# An antibody Fv against endonuclease III

The target is an actinomycete protein annotated as endonuclease III, a DNA repair enzyme, and the sequence may cover just one domain. The site spans several short helical stretches and their adjoining loops, mixing charged side chains with prolines and a tryptophan.

Target sequence: MAEIVEDRYKGDLRRLAIEAGRDPEKAAKLLREFPGIGPTGVDIFCREAQAIWPWLRPYVDDQVKKGAERLGLTSDTEKLASQVPEKDLARLTAALVRVARDKKLAEHLKAA

Starting Fv: VH: EVQLVESGGGLVQPGGSLRLSCAASGFTIDDYSMSWVRQAPGKGLEWVSVIDDGGDTDYADSVKGRFTISRHNSKNTLYLQMNSLRAEDTAVYYCARPKAHRGVWGQGTTVTVSS VL: DIVMTQSPSFLSASVGDRVTITCRASQGIYGNRLAWYQQKPGKAPKLLIYAASKLQSGVPSRFSGSGSGTEFTLTISSLQPEDFATYYCQQYSSYYNWTFGQGTKLEIK

Folding the sequences together gives this model.
Amino acid sequence: MAEIVEDRYKGDLRRLAIEAGRDPEKAAKLLREFPGIGPTGVDIFCREAQAIWPWLRPYVDDQVKKGAERLGLTSDTEKLASQVPEKDLARLTAALVRVARDKKLAEHLKAA
Amino acid sequence: EVQLVESGGGLVQPGGSLRLSCAASGFTIDDYSMSWVRQAPGKGLEWVSVIDDGGDTDYADSVKGRFTISRHNSKNTLYLQMNSLRAEDTAVYYCARPKAHRGVWGQGTTVTVSS
Amino acid sequence: DIVMTQSPSFLSASVGDRVTITCRASQGIYGNRLAWYQQKPGKAPKLLIYAASKLQSGVPSRFSGSGSGTEFTLTISSLQPEDFATYYCQQYSSYYNWTFGQGTKLEIK
């Protein structure tokens, strides 16, 4: 993925944003054109990229929702995203994915 | 309580300049994207400009090169510098924190461009 | 730009009527990021519905939204006197380039 993406965009992913017209669906389509990038790969990319690309926000995929539900939080995208400033949304979603993948972490946090 | 209060509107001649201000309270403006939206008399809503939390900006084609969005973080205030004003820029200008169920709009400030 | 087209542009109705307003997009709306606003003369727009179908806090339950893709509907199940206003749909799937429908003016018959 990185080599092909770097070759196409000369190591500047802002070119991907421009080609997509800052449109999340077009960006997902462009990412899906790379070998080995499926829906999960798009989610991983966009979850992180929303830190610097506000046009992807709020990016809340099924793994993030699973993590939220494990903590007894809302799985409504807009309500969940409103819990933090926009600039912190990528960190929130990364944390919730860790909760979705780690039952011990979820149990520890719920004990609070 | 989250609030946005616009000011700086008024009467200006074609070709003139005006700076609109939007004072924010209840949140820190550099943590969010902020927008200007305008409404000409008797017309619908038109997006004008946005500044994101990283400082990147964008503009409607009708105002590119003439309008500049900015903010002053210590004053928690959003600005719209409007240069080379035209009659078609006459509108109520709203400041907005965009997005969905937490979207907040100010009350608007009126700009009239007339000879 | 995603062009948003509302239907009808004008609607005359009586208190108690059921009203439906349609909004069509020139292309699919990502994530159902569509909002409905109410605006009264001299006032800022007020958010009614977000994410196509979710009711904003404090908005009466007689308001509802539905739809996906390119076609969306706002319904008022029983009009009240305070509901006479202009209604706008807005797509926010394009974060930097919102577009609004042209508006539907709802008047008392």
């Amino acid at each position: 993925m990185a080599e092909i993406v770097e070759d196409r965009y000369k190591g500047d992913l802002r070119r991907l944003a421009i080609e997509a017209g800052r449109d999340p669906e077009k960006a997902a389509k462009l990412l899906r054109e790379f070998p080995g990038i499926g829906p999960t790969g798009v989610d991983i990319f966009c979850r992180e990229a929303q830190a610097i690309w506000p046009w992807l926000r709020p990016y809340v995929d099924d793994q993030v929702k699973k993590g939220a539900e494990r903590l007894g939080l809302t799985s409504d995208t807009e309500k969940l995203a409103s819990q933090v400033p926009e600039k912190d949304l990528a960190r929130l979603t990364a944390a919730l994915v860790r909760v979705a993948r780690d039952k011990k972490l979820a149990e520890h946090l719920k004990a609070a | 309580e989250v609030q946005l209060v616009e000011s700086g509107g008024g009467l200006v001649q074609p070709g003139g300049s005006l700076r609109l201000s939007c004072a924010a309270s209840g949140f820190t403006i550099d943590d969010y994207s902020m927008s200007w939206v305008r409404q000409a008399p008797g017309k619908g809503l038109e997006w004008v400009s946005v500044i994101d939390d990283g400082g990147d900006t964008d503009y409607a084609d009708s105002v590119k090169g003439r309008f500049t969005i900015s903010r002053h973080n210590s004053k928690n205030t959003l600005y719209l510098q409007m240069n080379s004003l035209r009659a078609e820029d006459t509108a109520v200008y709203y400041c907005a924190r965009p997005k969905a169920h937490r979207g907040v709009w100010g009350q608007g400030t009126t700009v009239t461009v007339s000879s | 730009d995603i062009v948003m087209t509302q239907s009808p542009s004008f609607l005359s109705a009586s208190v108690g009527d059921r009203v439906t307003i349609t909004c069509r997009a020139s292309q699919g709306i990502y994530g159902n990021r569509l909002a409905w606003y109410q605006q009264k003369p001299g006032k800022a727009p007020k958010l009614l519905i977000y994410a196509a179908s979710k009711l904003q806090s404090g908005v009466p339950s007689r308001f509802s939204g539905s739809g996906s893709g390119t076609e969306f509907t706002l319904t008022i199940s029983s009009l009240q006197p305070e509901d006479f206003a202009t209604y706008y749909c807005q797509q926010y799937s394009s974060y930097y380039n919102w577009t609004f429908g042209q508006g539907t003016k709802l008047e008392i018959k």

Every structure and binding change here is computed by a model, and none is measured. Numbering is sequential along each chain. Binder residues carry VH or VL, and unprefixed residues belong to the target.

## CDR-H3 and its neighbouring loops

We begin with VH H101→L and VL Y30→D, in an Fv the model cannot place reliably, so neither old residue has assignable contacts. The variant is predicted to be a worse binder than the start. Its placement is also uncertain, leaving no structural explanation.

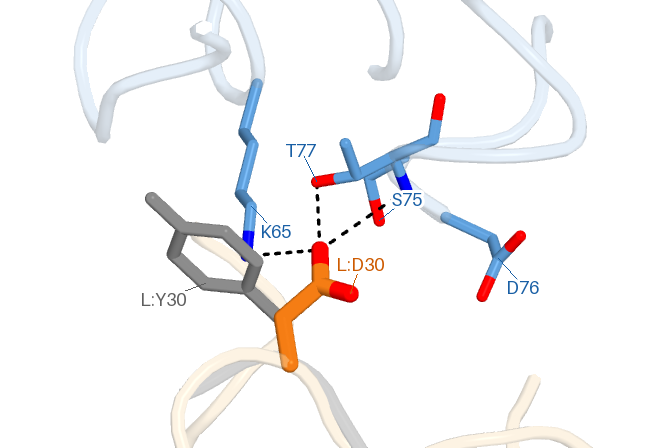
VL Y30→D near K65, S75, D76 and T77, with the old binder overlaid on the new pose, the old side chain gray, the new orange and the target blue. The close-ups each come from a single predicted structure, whose polar contacts are dashed; the text follows the consensus of the predictions, so the two can differ.

VH A100→P and VH R102→E alter CDR-H3 in the same unplaced Fv. Predicted affinity comes out ahead, and this becomes the working design. A pose emerges with VH E102 against S82. VH P100 makes no consistent contact but may stiffen the loop; either substitution could be responsible.

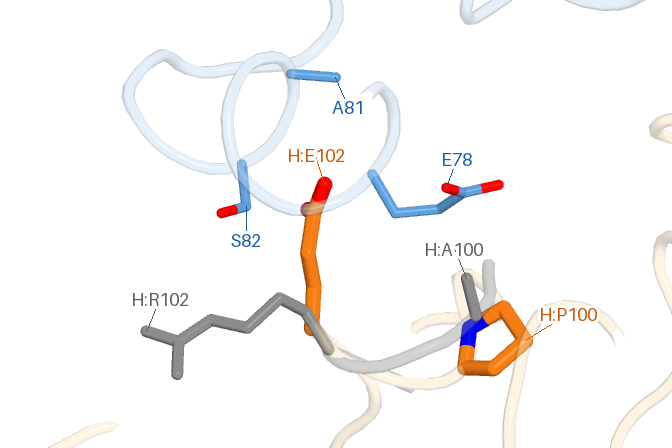
VH R102→E and VH A100→P, with E78, A81 and S82.

VH D52→V and VL Y95→D replace two residues resting on P54, the tyrosine also hydrogen-bonding to E86. The variant is modelled to engage less strongly than the working design. The pose becomes uncertain again, perhaps because a carboxylate replaces a ring beside acidic E86.

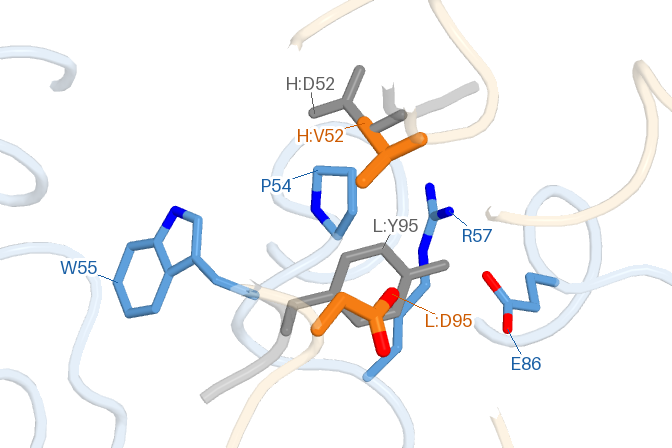
VL Y95→D and VH D52→V, with P54, W55, R57 and E86.

## CDR-L3 and the surface around D23 and W55

VH G103→D and VL S93→K change residues with no consistent target contact. Predicted binding improves, and both are kept. VL K93 lies against D23 and P24 and forms a salt bridge with D23, while VH D103 stays uninvolved. The charge pair is the likelier cause, though contacts shift elsewhere too.

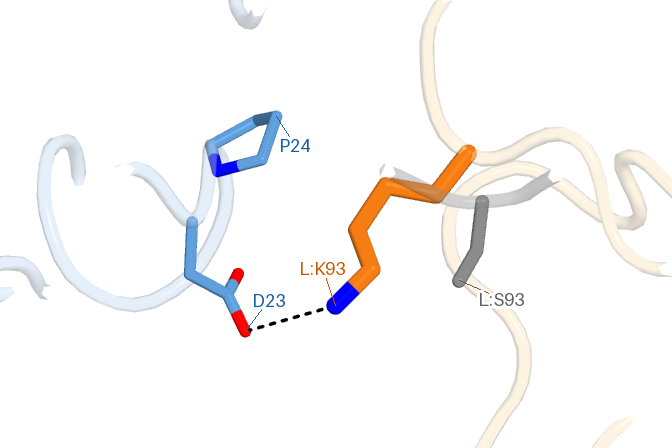
VL S93→K, with D23 and P24.

VH H101→G removes a ring lying on E78, K79 and S82, and VL K93→L replaces the partner of D23. The model suggests lower affinity than before. Glycine only grazes E78, and leucine only brushes P24 and W55. Lost packing and lost charge pairing could both contribute.

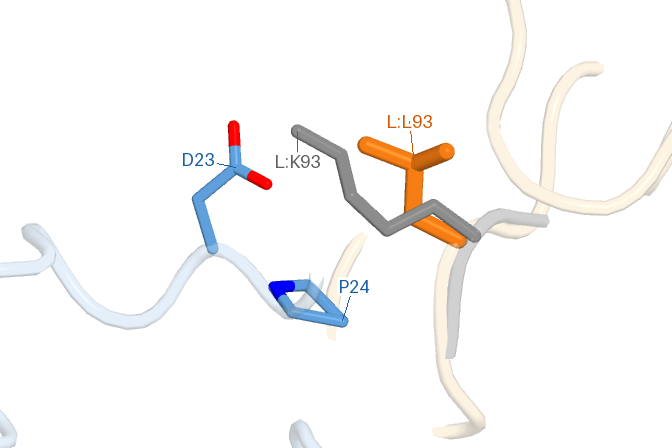
VL K93→L, with D23 and P24.

VL S94→N alone changes a serine resting on W55. The variant is a better predicted binder and becomes the working design. Asparagine keeps that contact and adds a hydrogen bond to the W55 backbone, probably because its amide reaches farther than the hydroxyl.

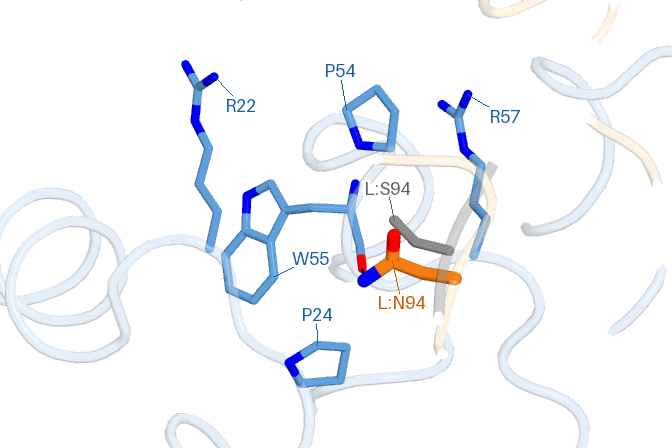
VL S94→N, with R22, P24, P54, W55 and R57.

## The patches around I52 and E78

VH G54→L fills a position without consistent contact, and VH H101→E replaces the histidine on E78 and K79. Computed affinity comes out ahead, and both carry forward. VH L54 reaches I52, while VH E101 retains the histidine's neighbours. The new hydrophobic contact is a plausible, though not isolated, source of the gain.

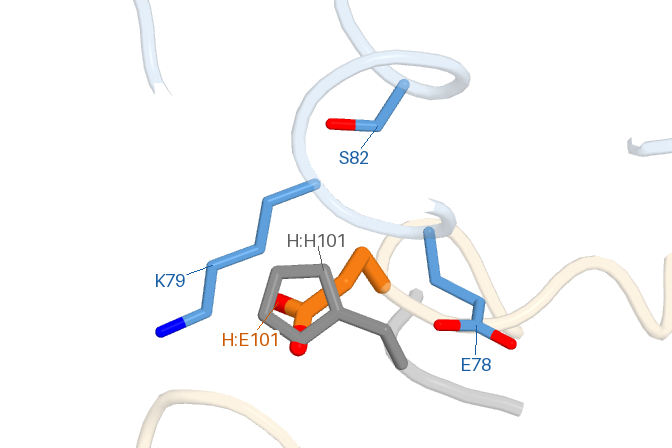
VH H101→E, with E78, K79 and S82.

Next come VH L54→Y, at the I52 contact; VL Y50→K, a framework position on E78; and VL K54→S, replacing a lysine paired with D76 and E78. Modelled engagement is far weaker. VH Y54 adds a bond to the A51 backbone and VL K50 still touches E78, but VL S54 scarcely reaches D76. Losing the salt bridges, along with the backbone bonds of VH D31, probably outweighs the additions.

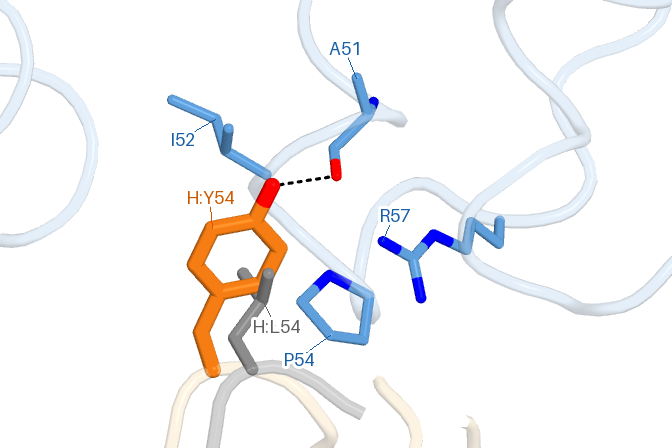
VH L54→Y, with A51, I52, P54 and R57.

VH S33→A changes a serine bonded to E86 through both backbone and side chain, and VH E101→Y changes the residue on E78 and K79. Predicted binding worsens. The tyrosine keeps both contacts, whereas alanine hardly meets E86, so the missing hydrogen bonds are the likelier cost.

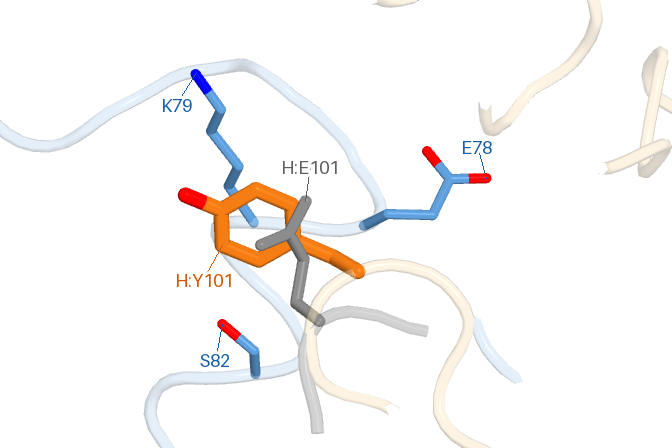
VH E101→Y, with E78, K79 and S82.

## The heavy chain around P85 and E86

VH Y32→N replaces a ring on P85 and E86, and VL K93→E reverses the charge paired with D23. The model puts affinity far lower. Asparagine only skims E86, and glutamate loses the target, as one might expect of an acid near D23. Either could account for the drop.

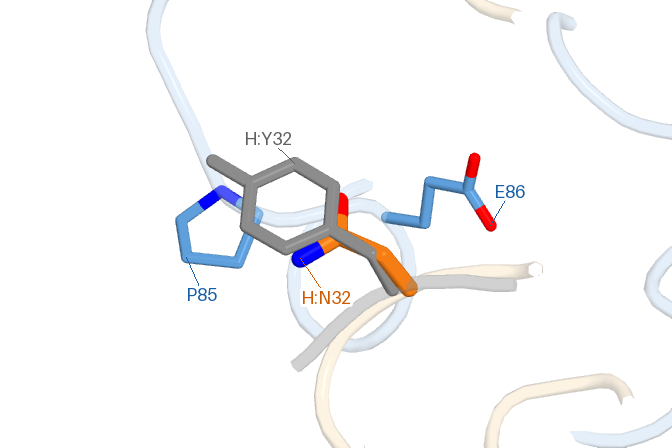
VH Y32→N, with P85 and E86.

VH Y32→F removes just the hydroxyl from that ring, while VL K54→N replaces the partner of D76 and E78. This is a far worse predicted binder. Phenylalanine keeps P85 but loses E86, and asparagine offers D76 only a neutral hydrogen bond. Both replacements of VL K54 accompany large losses, suggesting that its charge matters.

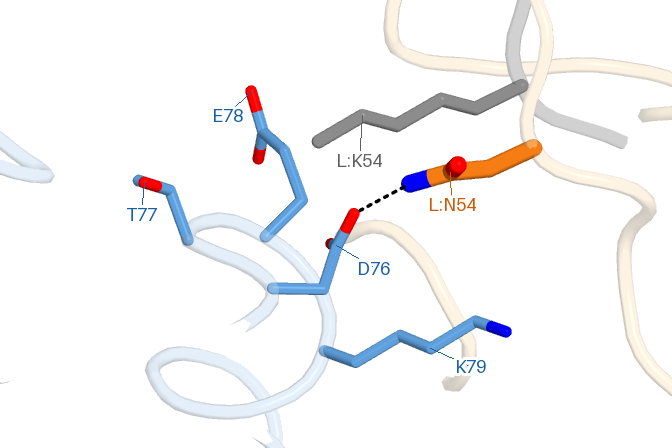
VL K54→N, with D76, T77, E78 and K79.

VH Y32→K again changes the residue on P85 and E86, now with VL Y30→F, which alters a ring on P24 and E25. Expected affinity comes out far behind. VL F30 keeps its contacts. VH K32 touches E86 and bonds to the V84 backbone but leaves P85, and neighbouring VH D31 loses K87. That points toward a disturbed CDR-H1.

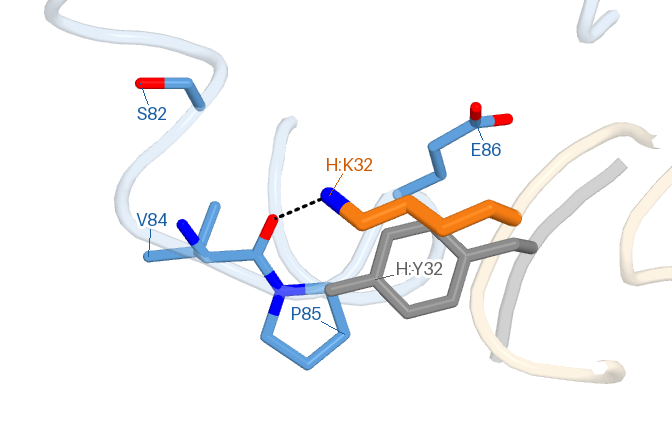
VH Y32→K, with S82, V84, P85 and E86.

VH K99→T replaces a lysine bonded to the A81 and V84 backbones. VL Y95→W enlarges a ring touching P54 and R57 and bonded to E86. The variant is predicted to engage less strongly. Threonine merely brushes S82, while tryptophan settles on P58, A81 and E86 without the hydrogen bond. The bulkier ring may fit poorly, but the two effects cannot be separated.

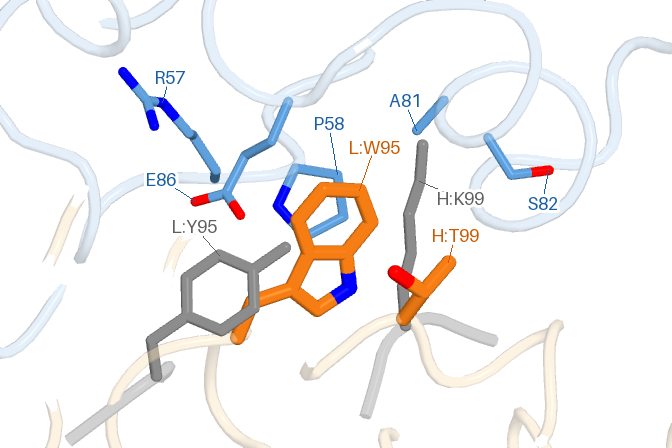
VL Y95→W and VH K99→T, with R57, P58, A81, S82 and E86, and the old binder overlaid on the new pose.

VH D31→Q changes a residue that rests on P85, pairs with K87 and makes backbone bonds to E86 and K87. VL Y95→M replaces the ring on P54, R57 and E86. Predicted binding holds about level, and the working design stays. Glutamine keeps the packing and backbone bonds, and methionine keeps P54 and R57. The lost K87 salt bridge and the tyrosine's bond to E86 thus look dispensable.

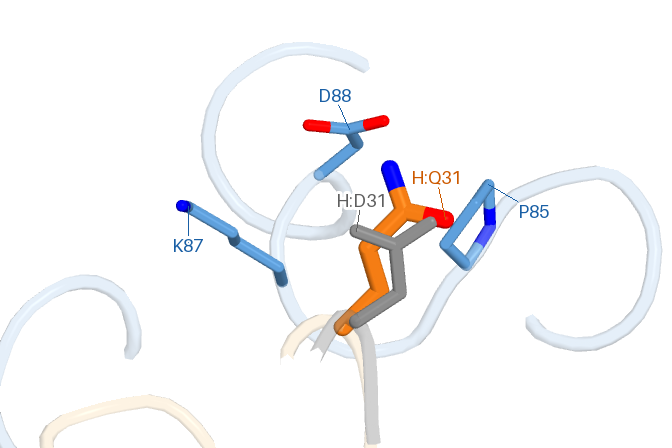
VH D31→Q, with P85, K87 and D88.

VH Y32→W and VH D52→Y enlarge the residues on P85 and E86 and on P54, respectively. The model suggests much lower affinity. VH Y52 still meets P54, but VH W32 trades E86 for V84, and VH D31 again loses K87. The added bulk may displace these loops.

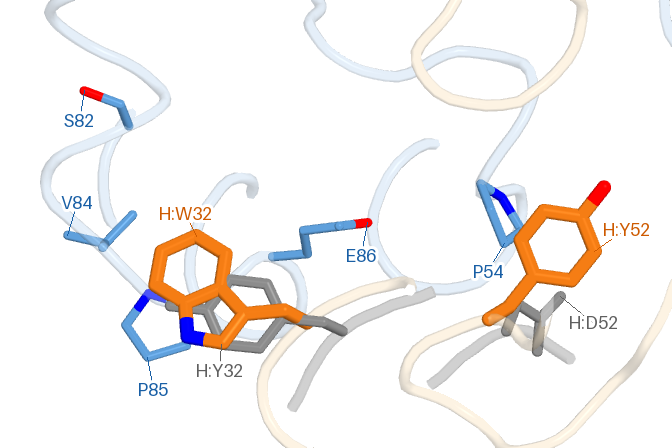
VH Y32→W and VH D52→Y, with P54, S82, V84, P85 and E86.

## The E78 helix and the R22 edge

VH D56→N changes a residue with no consistent contact, VH K99→Q replaces the partner of the A81 and V84 backbones, and VH E101→Y revisits the contact with E78 and K79. The variant is a better predicted binder, and all three are kept. VH N56 grazes R22 and P54, VH Q99 grazes E86, and VH Y101 retains both neighbours. The backbone of VH T57 gains a bond to R22. These contacts do not clearly explain the gain, but evidently the lysine is not essential, and the earlier loss with VH Y101 more likely came from VH S33→A.

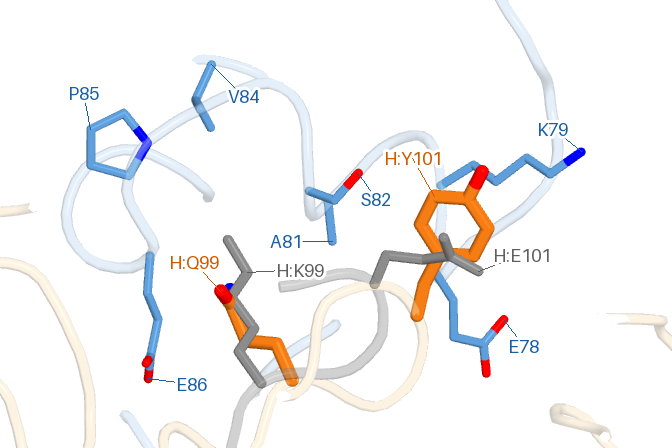
VH E101→Y and VH K99→Q, with E78, K79, A81, S82, V84, P85 and E86.

Three tyrosines change together: VL Y30→W on P24 and E25, VL Y50→W at a hydrogen bond to D76, and VL Y92→R at one to E78. Computed affinity comes out behind. VL W30 adds Y59 and VL W50 adds K79, but both hydrogen bonds disappear, and VL R92 makes no consistent contact. Extra surface apparently does not replace well-placed hydroxyls.

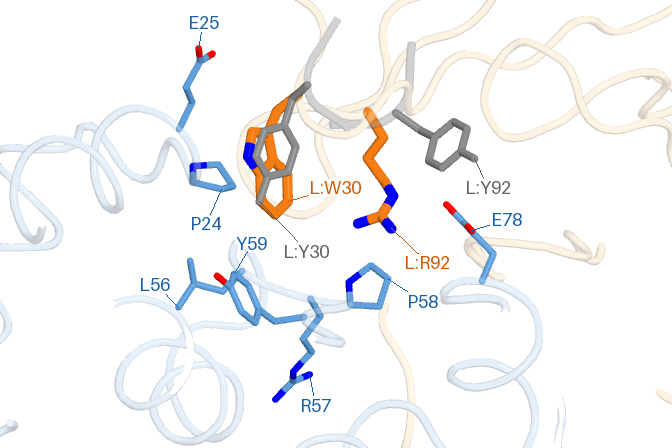
VL Y30→W and VL Y92→R, with P24, E25, L56, R57, P58, Y59 and E78.

VH Y101→D and VH E102→F replace the residues on E78 and K79 and on S82. Modelled engagement is far weaker. Neither new residue stays against the target. Since glutamate was accommodated at VH 101, charge alone is an unlikely explanation; aspartate may be too short, or phenylalanine may reshape the loop.

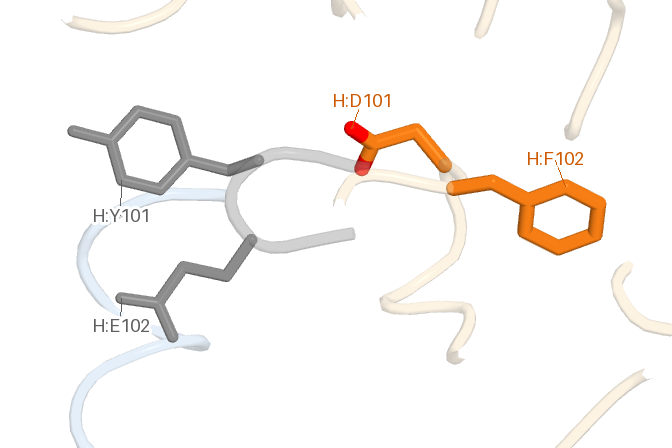
VH Y101→D and VH E102→F, with the old binder overlaid on the new pose and no target residue near enough to draw.

## What the target asks of a binder

The best design is the one that introduces VH N56, Q99 and Y101. It also carries VH L54, P100, E102 and D103, and VL K93 and N94. It has a confidently modelled interface and is predicted to bind far better than the start.

Final Fv: VH: EVQLVESGGGLVQPGGSLRLSCAASGFTIDDYSMSWVRQAPGKGLEWVSVIDDLGNTDYADSVKGRFTISRHNSKNTLYLQMNSLRAEDTAVYYCARPQPYEDVWGQGTTVTVSS VL: DIVMTQSPSFLSASVGDRVTITCRASQGIYGNRLAWYQQKPGKAPKLLIYAASKLQSGVPSRFSGSGSGTEFTLTISSLQPEDFATYYCQQYKNYYNWTFGQGTKLEIK

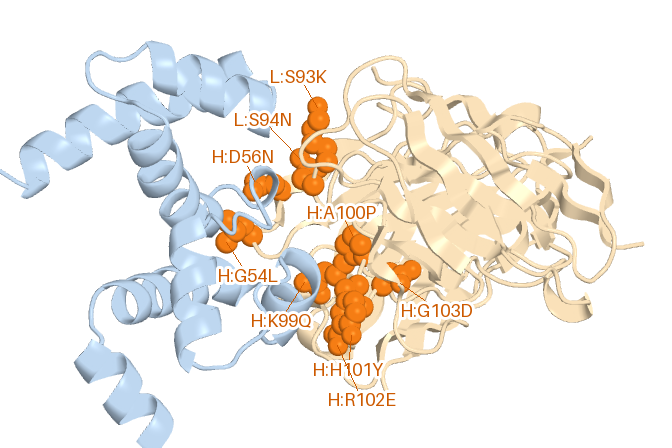
The final complex, with the target pale blue, the binder pale orange and side chains differing from the start as orange spheres.

On the heavy chain, the predictions favor tyrosine at VH 32 over P85 and E86, serine at VH 33 bonding to E86, and leucine at VH 54 against I52. VH 31 seems to need its backbone bonds more than its charge. VH 101 accepts varied side chains that reach E78 and K79, with VH E102 resting on S82.

On the light chain, they favor lysines at VL 54 and VL 93 facing D76 and D23, tyrosines at VL 50 and VL 92 bonding to D76 and E78, and asparagine at VL 94 reaching the W55 backbone. That asparagine is the only substitution whose benefit is isolated.

They argue against replacing VH Y32, removing either VL lysine's charge, shortening VH 101 to glycine or aspartate, and swapping interface tyrosines for tryptophan, although each of these is tested only alongside other changes.